User: The target is a putative acetyltransferase: MKFAVTPEPWDAEDGARLRSMQRSELDARYGSDDHEPGSAPSAEDITVFLVARNHEGTAIACGALRRLDAASAEIKRMFVLPHHRGSGAATAVLRSLEAEAARLGLSELKLETGTAQPDAIRFYEREGYRLIDNFGPYEGEPLSVCYARSLV

The starting design is a 63-residue minibinder: MDKIEKLLELLKKNGLTYFEKMQLEKILESAANSGDLEEILEKAIKFVEQAAKSDKKKDDDVQ

Here is the predicted structure of the unmutated complex.
């Protein structure tokens, strides 16, 4: 059973719901609402926002790109509904974000996750992302770990 | 000595991520500073055991 991964408006109901659920889960996991370095993504600074829908049309996962410079973007707001984890949805979103980045002429994707997020770390390493020095707002953040993948 | 063998056996059985390997390296480096090899080996064993207990069926927890 395959997913349809397509661009959707950042402010549309399903995307906003997924990101709200992500925020709630992370807040509970960290025990606070003040755990993200740098500025939160917004409709103004997001270049790509993708939603994965199952065959019933249910929005089950999302992910976004925020441009960093002429050659690269940051992956933000990767999330899969807990009940739909283990289904391949995160990989589908990730590969679609990479395809969109390549279409935009980008040569590299970067991301940050928490040092206390072992499932995310394992996922990105499995999907071909390599550990890099922390970048941008994550510089000097001991609880952040950063990864990148070349698209070329 | 038996702790060394246990650690090596755990490393053979369990695939650590690159990040986990770097964390283990830091634990082992503290042995050169502290001089208490038995304590450092026990910390390393516990670290690898904890990493090995992680159930990777949650592949899509990608936050």
């Amino acid at each position: 059973m395959k997913f349809a991964v397509t661009p959707e408006p950042w402010d549309a109901e399903d995307g906003a719901r997924l990101r709200s659920m992500q925020r709630s889960e992370l807040d509970a996991r960290y025990g606070s609402d003040d755990h993200e370095p740098g500025s939160a993504p917004s409709a103004e600074d997001i270049t790509v926002f993708l939603v994965a829908r199952n065959h019933e049309g249910t929005a089950i996962a999302c992910g976004a790109l925020r441009r960093l410079d002429a050659a690269s973007a940051e992956i933000k707001r990767m999330f899969v509904l807990p009940h739909h984890r283990g289904s391949g949805a995160a990989t589908a979103v990730l590969r679609s974000l990479e395809a969109e980045a390549a279409r935009l002429g980008l040569s590299e994707l970067k991301l940050e996750t928490g040092t206390a997020q072992p499932d995310a770390i394992r996922f990105y390493e499995r999907e071909g992302y390599r550990l890099i020095d922390n970048f941008g707002p994550y510089e000097g953040e001991p609880l952040s770990v950063c990864y990148a993948r070349s698209l070329v | 000595m038996d702790k060394i063998e246990k650690l090596l056996e755990l490393l053979k059985k369990n695939g650590l991520t690159y990040f986990e390997k770097m964390q283990l390296e830091k634990i082992l480096e503290s042995a050169a500073n502290s001089g208490d090899l038995e304590e450092i080996l026990e910390k390393a064993i516990k670290f690898v055991e904890q990493a090995a207990k992680s159930d990777k069926k949650k592949d899509d927890d990608v936050q």

Where do they meet?

Expert: All structures and binding outcomes here come from a model's assessment of each variant's interface, so they are computed rather than measured. The binder uses two regions. Its residues 15 to 22, running from a loop into helix 2, lie against target Ile121, Arg122, Glu125, Leu131 and Val145. Its tail, Asp59 to Gln63, reaches a site where hydrophobic target residues such as Met78, Phe79, Val80 and Phe123 sit alongside the charged Glu25, Arg29, Arg85 and Asp119.

User: What does T17I/D61N do as a first step?

Expert: It is predicted to impair binding. In the starting design, binder Thr17 rests against target Ile121, Arg122 and Glu125, while binder Asp61 forms a salt bridge with target Arg29 but lies near the acidic Glu25 and Asp119. The variant cannot be placed reliably, so there are no new contacts to explain the result. The starting design remains the baseline.

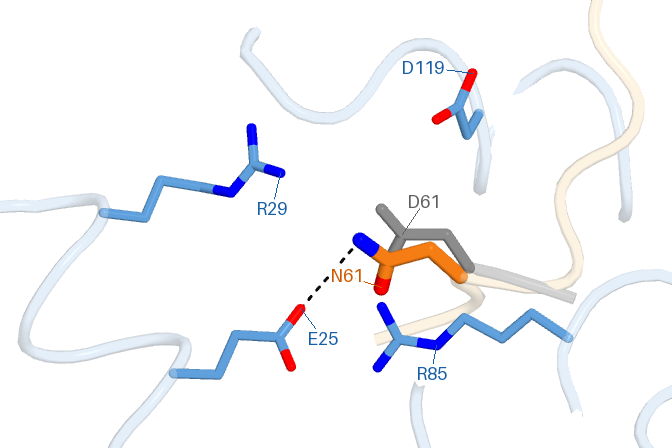
D61N beside target Glu25, Arg29, Arg85 and Asp119, with the old side chain gray, the new one orange and target residues blue. Dashes in these pictures mark polar contacts in a single prediction; the description keeps to bonds found in a majority of the models.

User: What about F19Y/M22L, in helix 2?

Expert: This pair is predicted to be advantageous and becomes the baseline. Binder Tyr19 keeps phenylalanine's contacts with target Ile121 and Val145 and its backbone hydrogen bond to Glu125, while trading Thr115 for Leu131. Binder Leu22 only grazes that leucine, which methionine lay against. The aromatic ring may be taking over this hydrophobic patch, though neither change is tested alone.

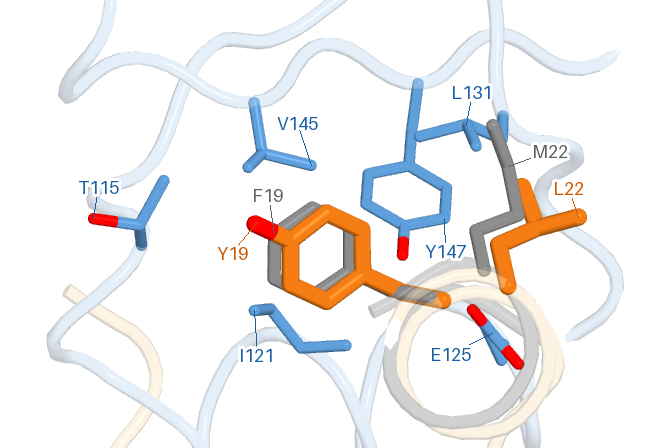
F19Y/M22L with target Thr115, Ile121, Glu125, Leu131 and Val145.

User: How does L16M/D59P fare?

Expert: The variant is predicted to bind more weakly, so the baseline stays. Both are loop positions: binder Leu16 brushes target Arg122, and binder Asp59 now sits near the like-charged target Asp119. Proline removes that charge but also restricts the backbone. Without a dependable model of the complex, the cause stays open.

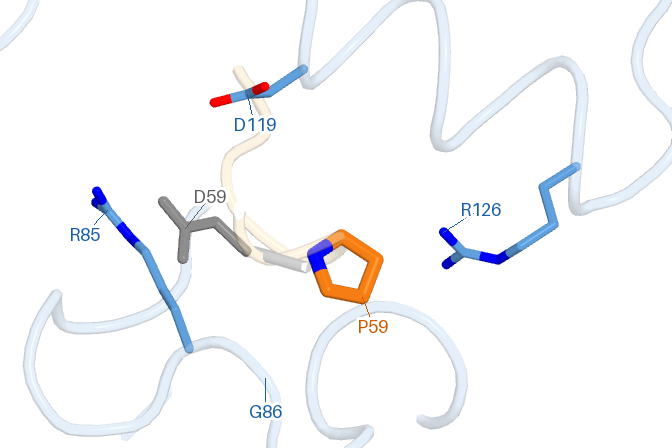
D59P near target Arg85, Gly86, Asp119 and Arg126.

User: And D61N/V62P, in the tail?

Expert: These changes are predicted to improve binding, and both carry forward. Binder Asn61 gives up the salt bridge to target Arg29 but no longer holds a negative charge near Glu25 and Asp119, and its backbone still bonds to Ala120. Binder Pro62 retains valine's contacts with target Met78, Ala90, Phe123 and Tyr124 and adds Val80, which binder Asp60 releases. Less repulsion and a stiffer tail could both contribute.

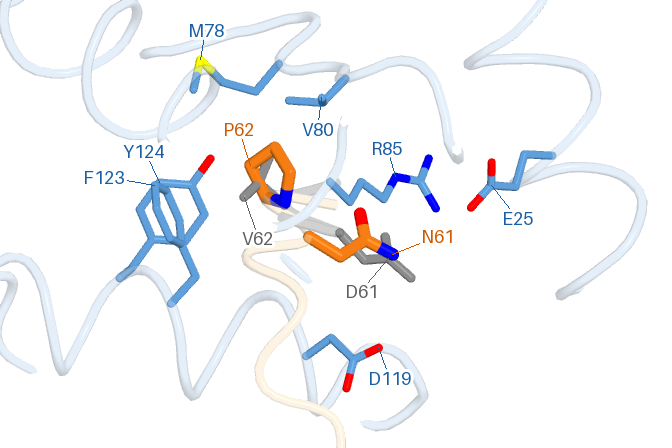
D61N/V62P among target Glu25, Met78, Val80, Asp119 and Phe123.

User: What happens with Y18T/S54V?

Expert: It is predicted to be tolerated, with binding about level, and is not kept. Binder Thr18 adds a side-chain hydrogen bond to target Glu125 while staying against Leu131. In helix 3, binder Val54 still meets target Pro118 and exchanges serine's hydrogen bond to Asp119 for packing against Asp119 and Arg122. Binder Lys57 loses its salt bridge to that aspartate, so gains and losses may cancel.

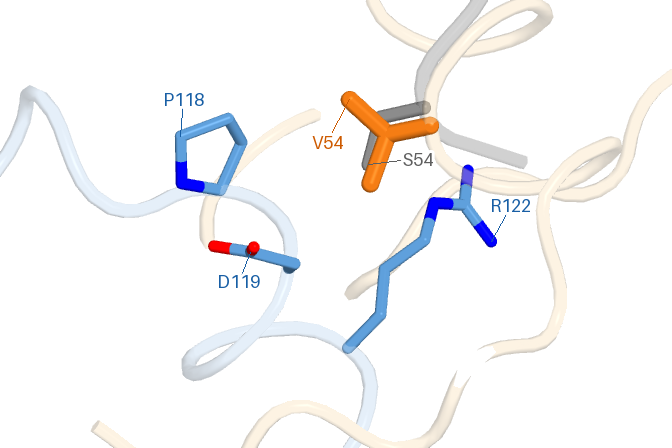
S54V beside target Pro118, Asp119 and Arg122.

User: What does Y19H/L22F do?

Expert: It is predicted to be severely damaging and is dropped. The baseline's Tyr19 lies across target Ile121, Leu131 and Val145, with binder Leu22 at the edge. A smaller, more polar histidine may suit that patch poorly, or phenylalanine may crowd it, but the variant's placement is too uncertain to tell.

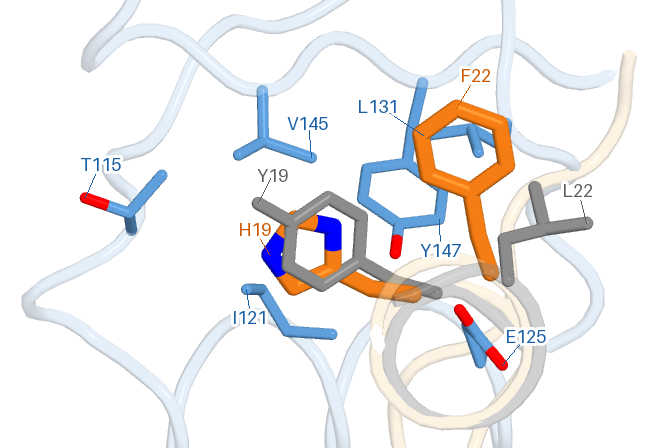
Y19H/L22F laid onto the earlier design's pose, near target Ile121, Leu131 and Val145.

User: How about Y18T/S54V/D55A?

Expert: This variant is predicted to bind more tightly and becomes the baseline. Binder Thr18 again bonds to target Glu125, and binder Val54 sits against target Pro118 and Asp119. That aspartate gains a hydrogen bond from binder Asn61 and loses its pairing with binder Lys57. Binder Ala55 still touches target Arg122, without the former salt bridge.

Only D55A separates this step from the neutral Y18T/S54V, so it earns the credit in this background. A lost salt bridge does not explain a gain, but alanine may stabilize helix 3 while taking little room.

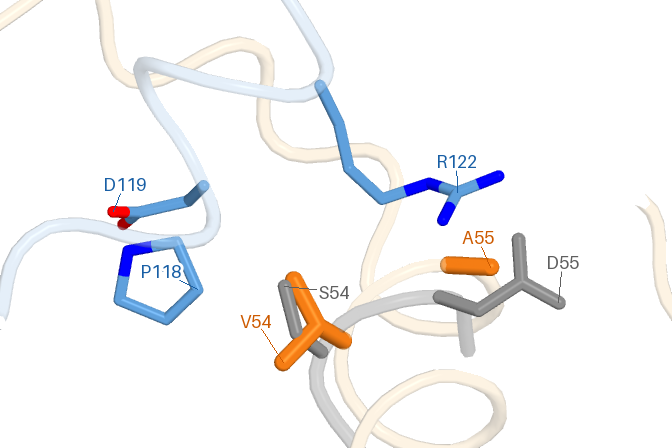
S54V and D55A with target Pro118, Asp119 and Arg122.

User: What comes of K53E/D59R?

Expert: Binding is predicted to be much weaker, and neither change is kept. Binder position 53 has no lasting target contact in either form. Binder Arg59 keeps the backbone bond to target Gly86 and adds a hydrogen bond to the backbone of Pro82, but leaves Arg85. Binder Asn61 also loses its bond to target Asp119. A positive charge may be unwelcome near target Arg85, although the charge reversal in helix 3 could matter too.

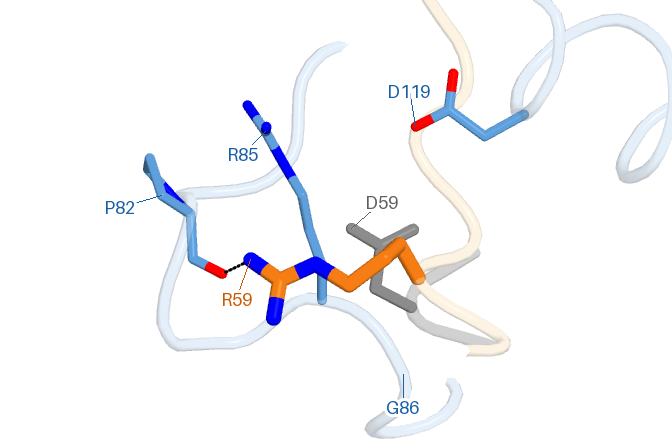
D59R with target Pro82, Arg85, Gly86 and Asp119.

User: And T18H/A55H?

Expert: This step is predicted to impair binding sharply, leaving the baseline in place. Binder His18 lacks threonine's side-chain bond to target Glu125, and binder Asp59 loses its backbone bond to target Gly86. New hydrogen bonds, from binder His55 to target Arg122 and binder Gln63 to target Gln22, apparently do not compensate. The contacts do not account for so large a drop.

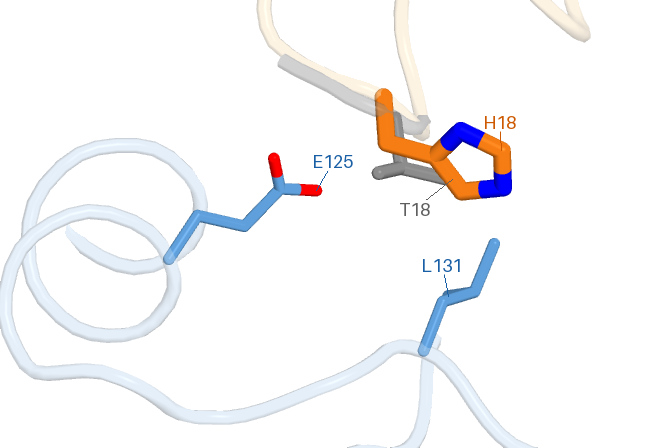
T18H beside target Glu125 and Leu131.

User: What is the effect of D59W/P62I?

Expert: It is predicted to be highly damaging and is set aside. Binder Trp59 only skims target Gly86 and Arg126, losing aspartate's hold on Arg85 and Gly86. Binder Ile62 still finds hydrophobic partners, with target Phe79 replacing Val80, but its backbone bond to Tyr124 disappears. So does the bond between binder Asn61 and target Ala120, suggesting that the tail backbone has shifted.

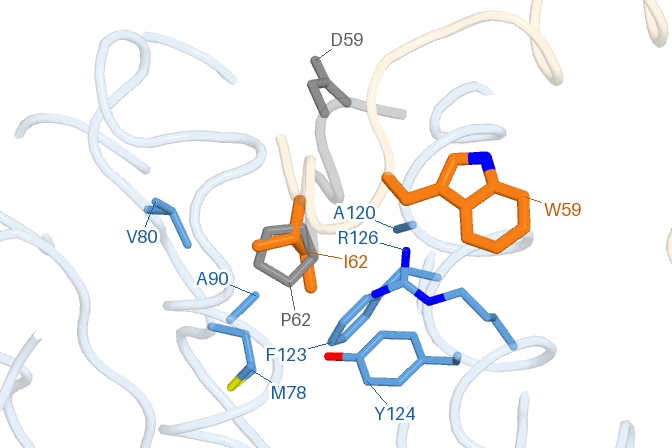
D59W/P62I among target Met78, Val80, Ala120, Phe123, Tyr124 and Arg126.

User: What about T18Y/L22R/K46E?

Expert: The combination is predicted to be tolerated, with no clear gain, so the baseline holds. Binder Tyr18 gives up the side-chain bond to target Glu125, while binder Arg22 meets target Leu131 more fully than leucine does. Binder Lys57 regains its salt bridge to target Asp119, and binder position 46 makes no consistent contact before or after. These effects may offset one another.

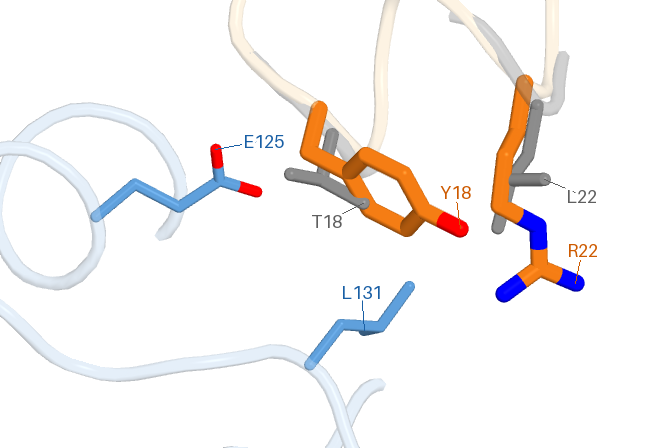
T18Y and L22R with target Glu125 and Leu131.

User: How does T17N/N61Y/Q63Y turn out?

Expert: The variant is predicted to bind far more weakly and is discarded. Binder Asn17 keeps target Glu125 but loses Ile121 and Arg122. Binder Tyr61 abandons the hydrogen bonds to target Asp119 and Ala120 and leans on Met78, which binder Pro62 no longer reaches. Binder Tyr63 stays against target Leu26 and Phe79 without glutamine's bonds to Glu25 and Gln117. The rings may be too bulky for the tail's hydrogen-bonded arrangement.

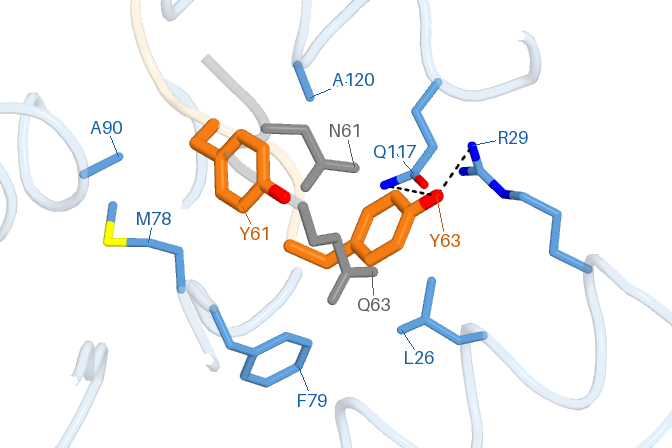
N61Y and Q63Y among target Leu26, Met78, Phe79, Gln117 and Ala120.

User: And T17K/V54L/K57R?

Expert: These changes are predicted to impair binding greatly, and none is kept. In the baseline, binder Thr17 touches target Arg122 and its neighbors, binder Val54 meets target Pro118 and Asp119, and binder Lys57 has no stable partner. Lysine beside that arginine could be repelled, and leucine could be too large, but no trustworthy bound structure emerges to support either idea.

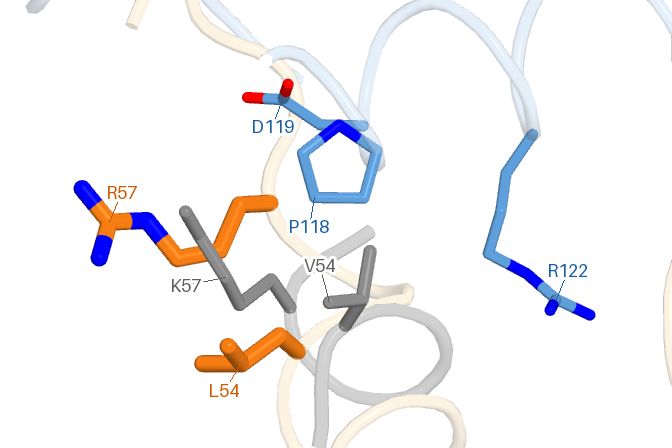
V54L and K57R laid onto the earlier design's pose, near target Pro118, Asp119 and Arg122.

User: What does L16A/D59I do?

Expert: It is predicted to be strongly damaging, so the baseline stands. Binder Ala16 loses leucine's faint contact with target Arg122. Binder Ile59 just brushes target Asp119, giving up the Arg85 contact and the backbone bond to Gly86. Aspartate may support the tail's shape despite the nearby like charge, though shortening binder Leu16 could also disturb the fold.

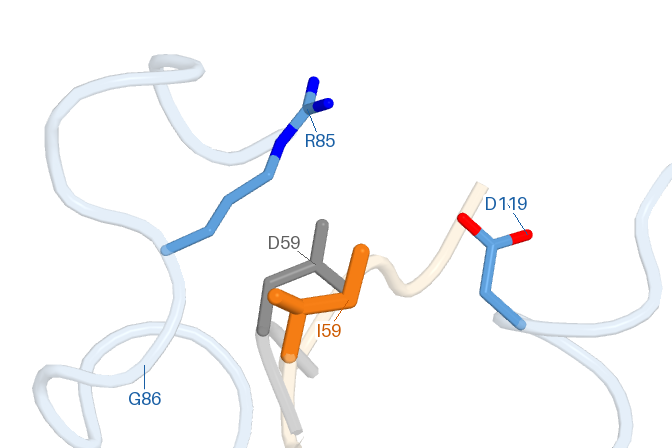
D59I near target Arg85, Gly86 and Asp119.

User: What happens with T18Y/V54A?

Expert: Weaker binding is predicted, and the pair is not adopted. Binder Tyr18 again lacks the side-chain bond to target Glu125, and binder Ala54 reaches target Pro118 but no longer Asp119. Since T18Y is tolerated alongside L22R/K46E, the smaller residue at 54 may be responsible, but that comparison does not isolate it.

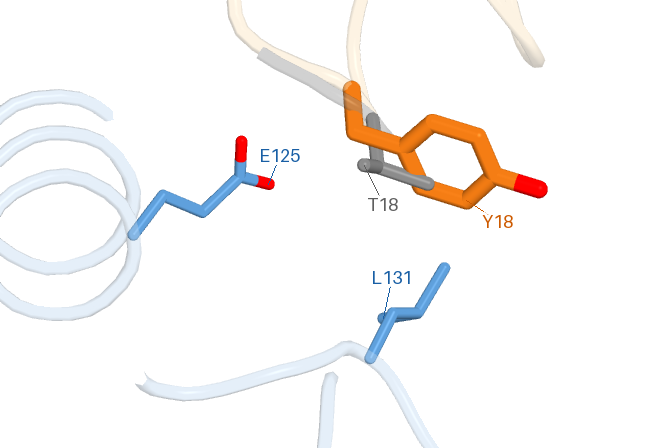
T18Y beside target Glu125 and Leu131.

User: How about A55R/D60N/Q63H?

Expert: This step is predicted to be very damaging and is not carried forward. The baseline has binder Ala55 against target Arg122, binder Asp60 in a salt bridge with target Arg126, and binder Gln63 bonded to target Glu25. Making the binder more positive near these arginines is plausibly unfavorable, but the variant has no reliable placement from which to read new contacts.

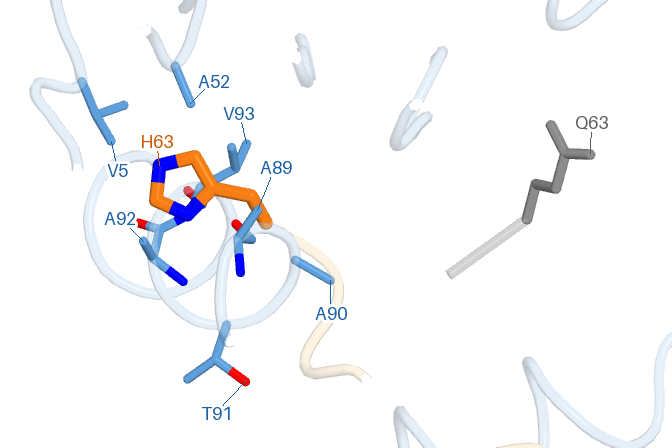
Q63H laid onto the earlier design's pose, with target Val5, Ala52, Ala90 and Val93.

User: And D60Q/P62L?

Expert: The pair is predicted to impair binding severely, so the baseline is unchanged. Binder Gln60 leaves target Phe123 and the Arg126 salt bridge for Asp119 and Arg122. Binder Leu62 makes only glancing contacts, losing target Met78, Phe123 and Tyr124. Between them, binder Asn61 loses its bonds to target Asp119 and Ala120, as though the tail has lifted out of its site.

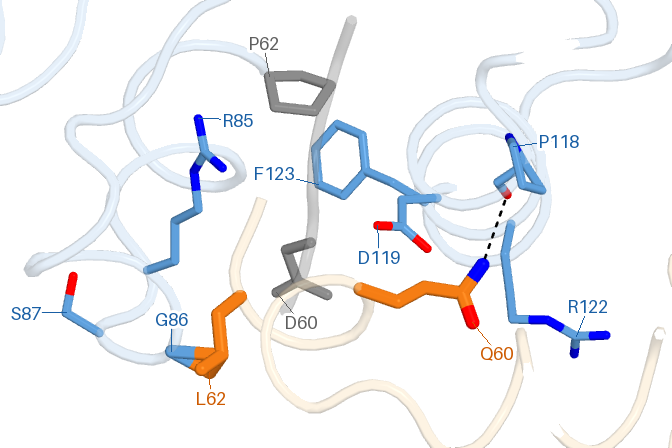
D60Q/P62L with the old binder laid onto the new pose, near target Arg85, Asp119, Arg122 and Phe123.

User: What does G15E/T17I do?

Expert: It is predicted to improve binding and becomes the baseline. Binder Glu15 loses glycine's backbone bond to target Arg122 and only grazes it, while binder Ile17 keeps threonine's contacts with target Ile121, Arg122 and Glu125. The contacts alone do not explain the gain, though more hydrophobic packing or longer-range charge attraction might. T17I also appears in the unfavorable first step, so partner changes and background seem to matter.

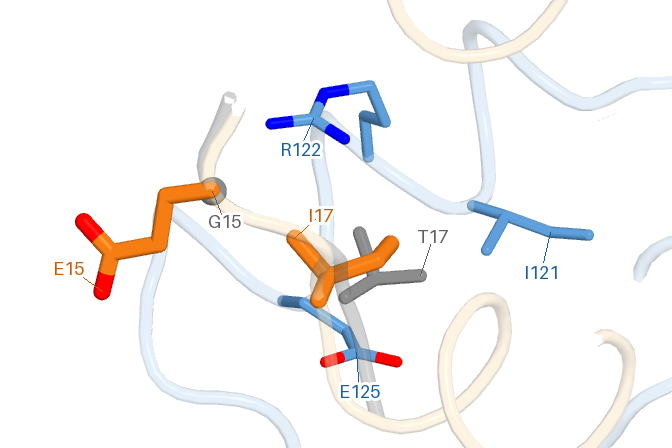
G15E/T17I with target Ile121, Arg122 and Glu125.

User: Which design comes out best overall?

Expert: The current baseline does, carrying G15E/T17I/Y18T/F19Y/M22L/S54V/D55A/D61N/V62P. It is predicted to bind far more tightly than the starting design, with a confidently modelled interface.

Its sequence is: MDKIEKLLELLKKNELITYEKLQLEKILESAANSGDLEEILEKAIKFVEQAAKVAKKKDDNPQ

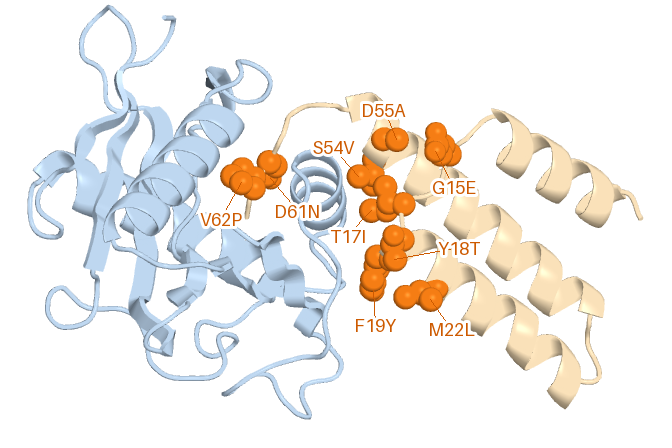
The whole final complex, with the target pale blue, the binder pale orange and side chains that differ from the start as orange spheres.

User: What does this target want from a binder?

Expert: Around helix 2, the predictions favor isoleucine at binder position 17 against target Ile121, threonine at 18 to bond with target Glu125, and tyrosine at 19 across target Ile121, Leu131 and Val145. Binder Glu20, never varied, pairs with target Arg122. In helix 3, they favor compact nonpolar side chains, binder Val54 and Ala55, against target Pro118, Asp119 and Arg122.

In the tail, they favor binder Asp59 and Asp60 near target Arg85 and Arg126, and a small neutral amide at 61 beside target Asp119. Binder Pro62 suits the hydrophobic site formed by target Met78, Val80, Ala90 and Phe123, and binder Gln63 supplies a hydrogen bond to target Glu25.

They disfavor combinations that put bulky residues in the tail, remove its remaining aspartates, break its backbone hydrogen bonds or add positive charge beside the target's arginines. Because the changes come in groups, most of these single-position preferences remain inferences.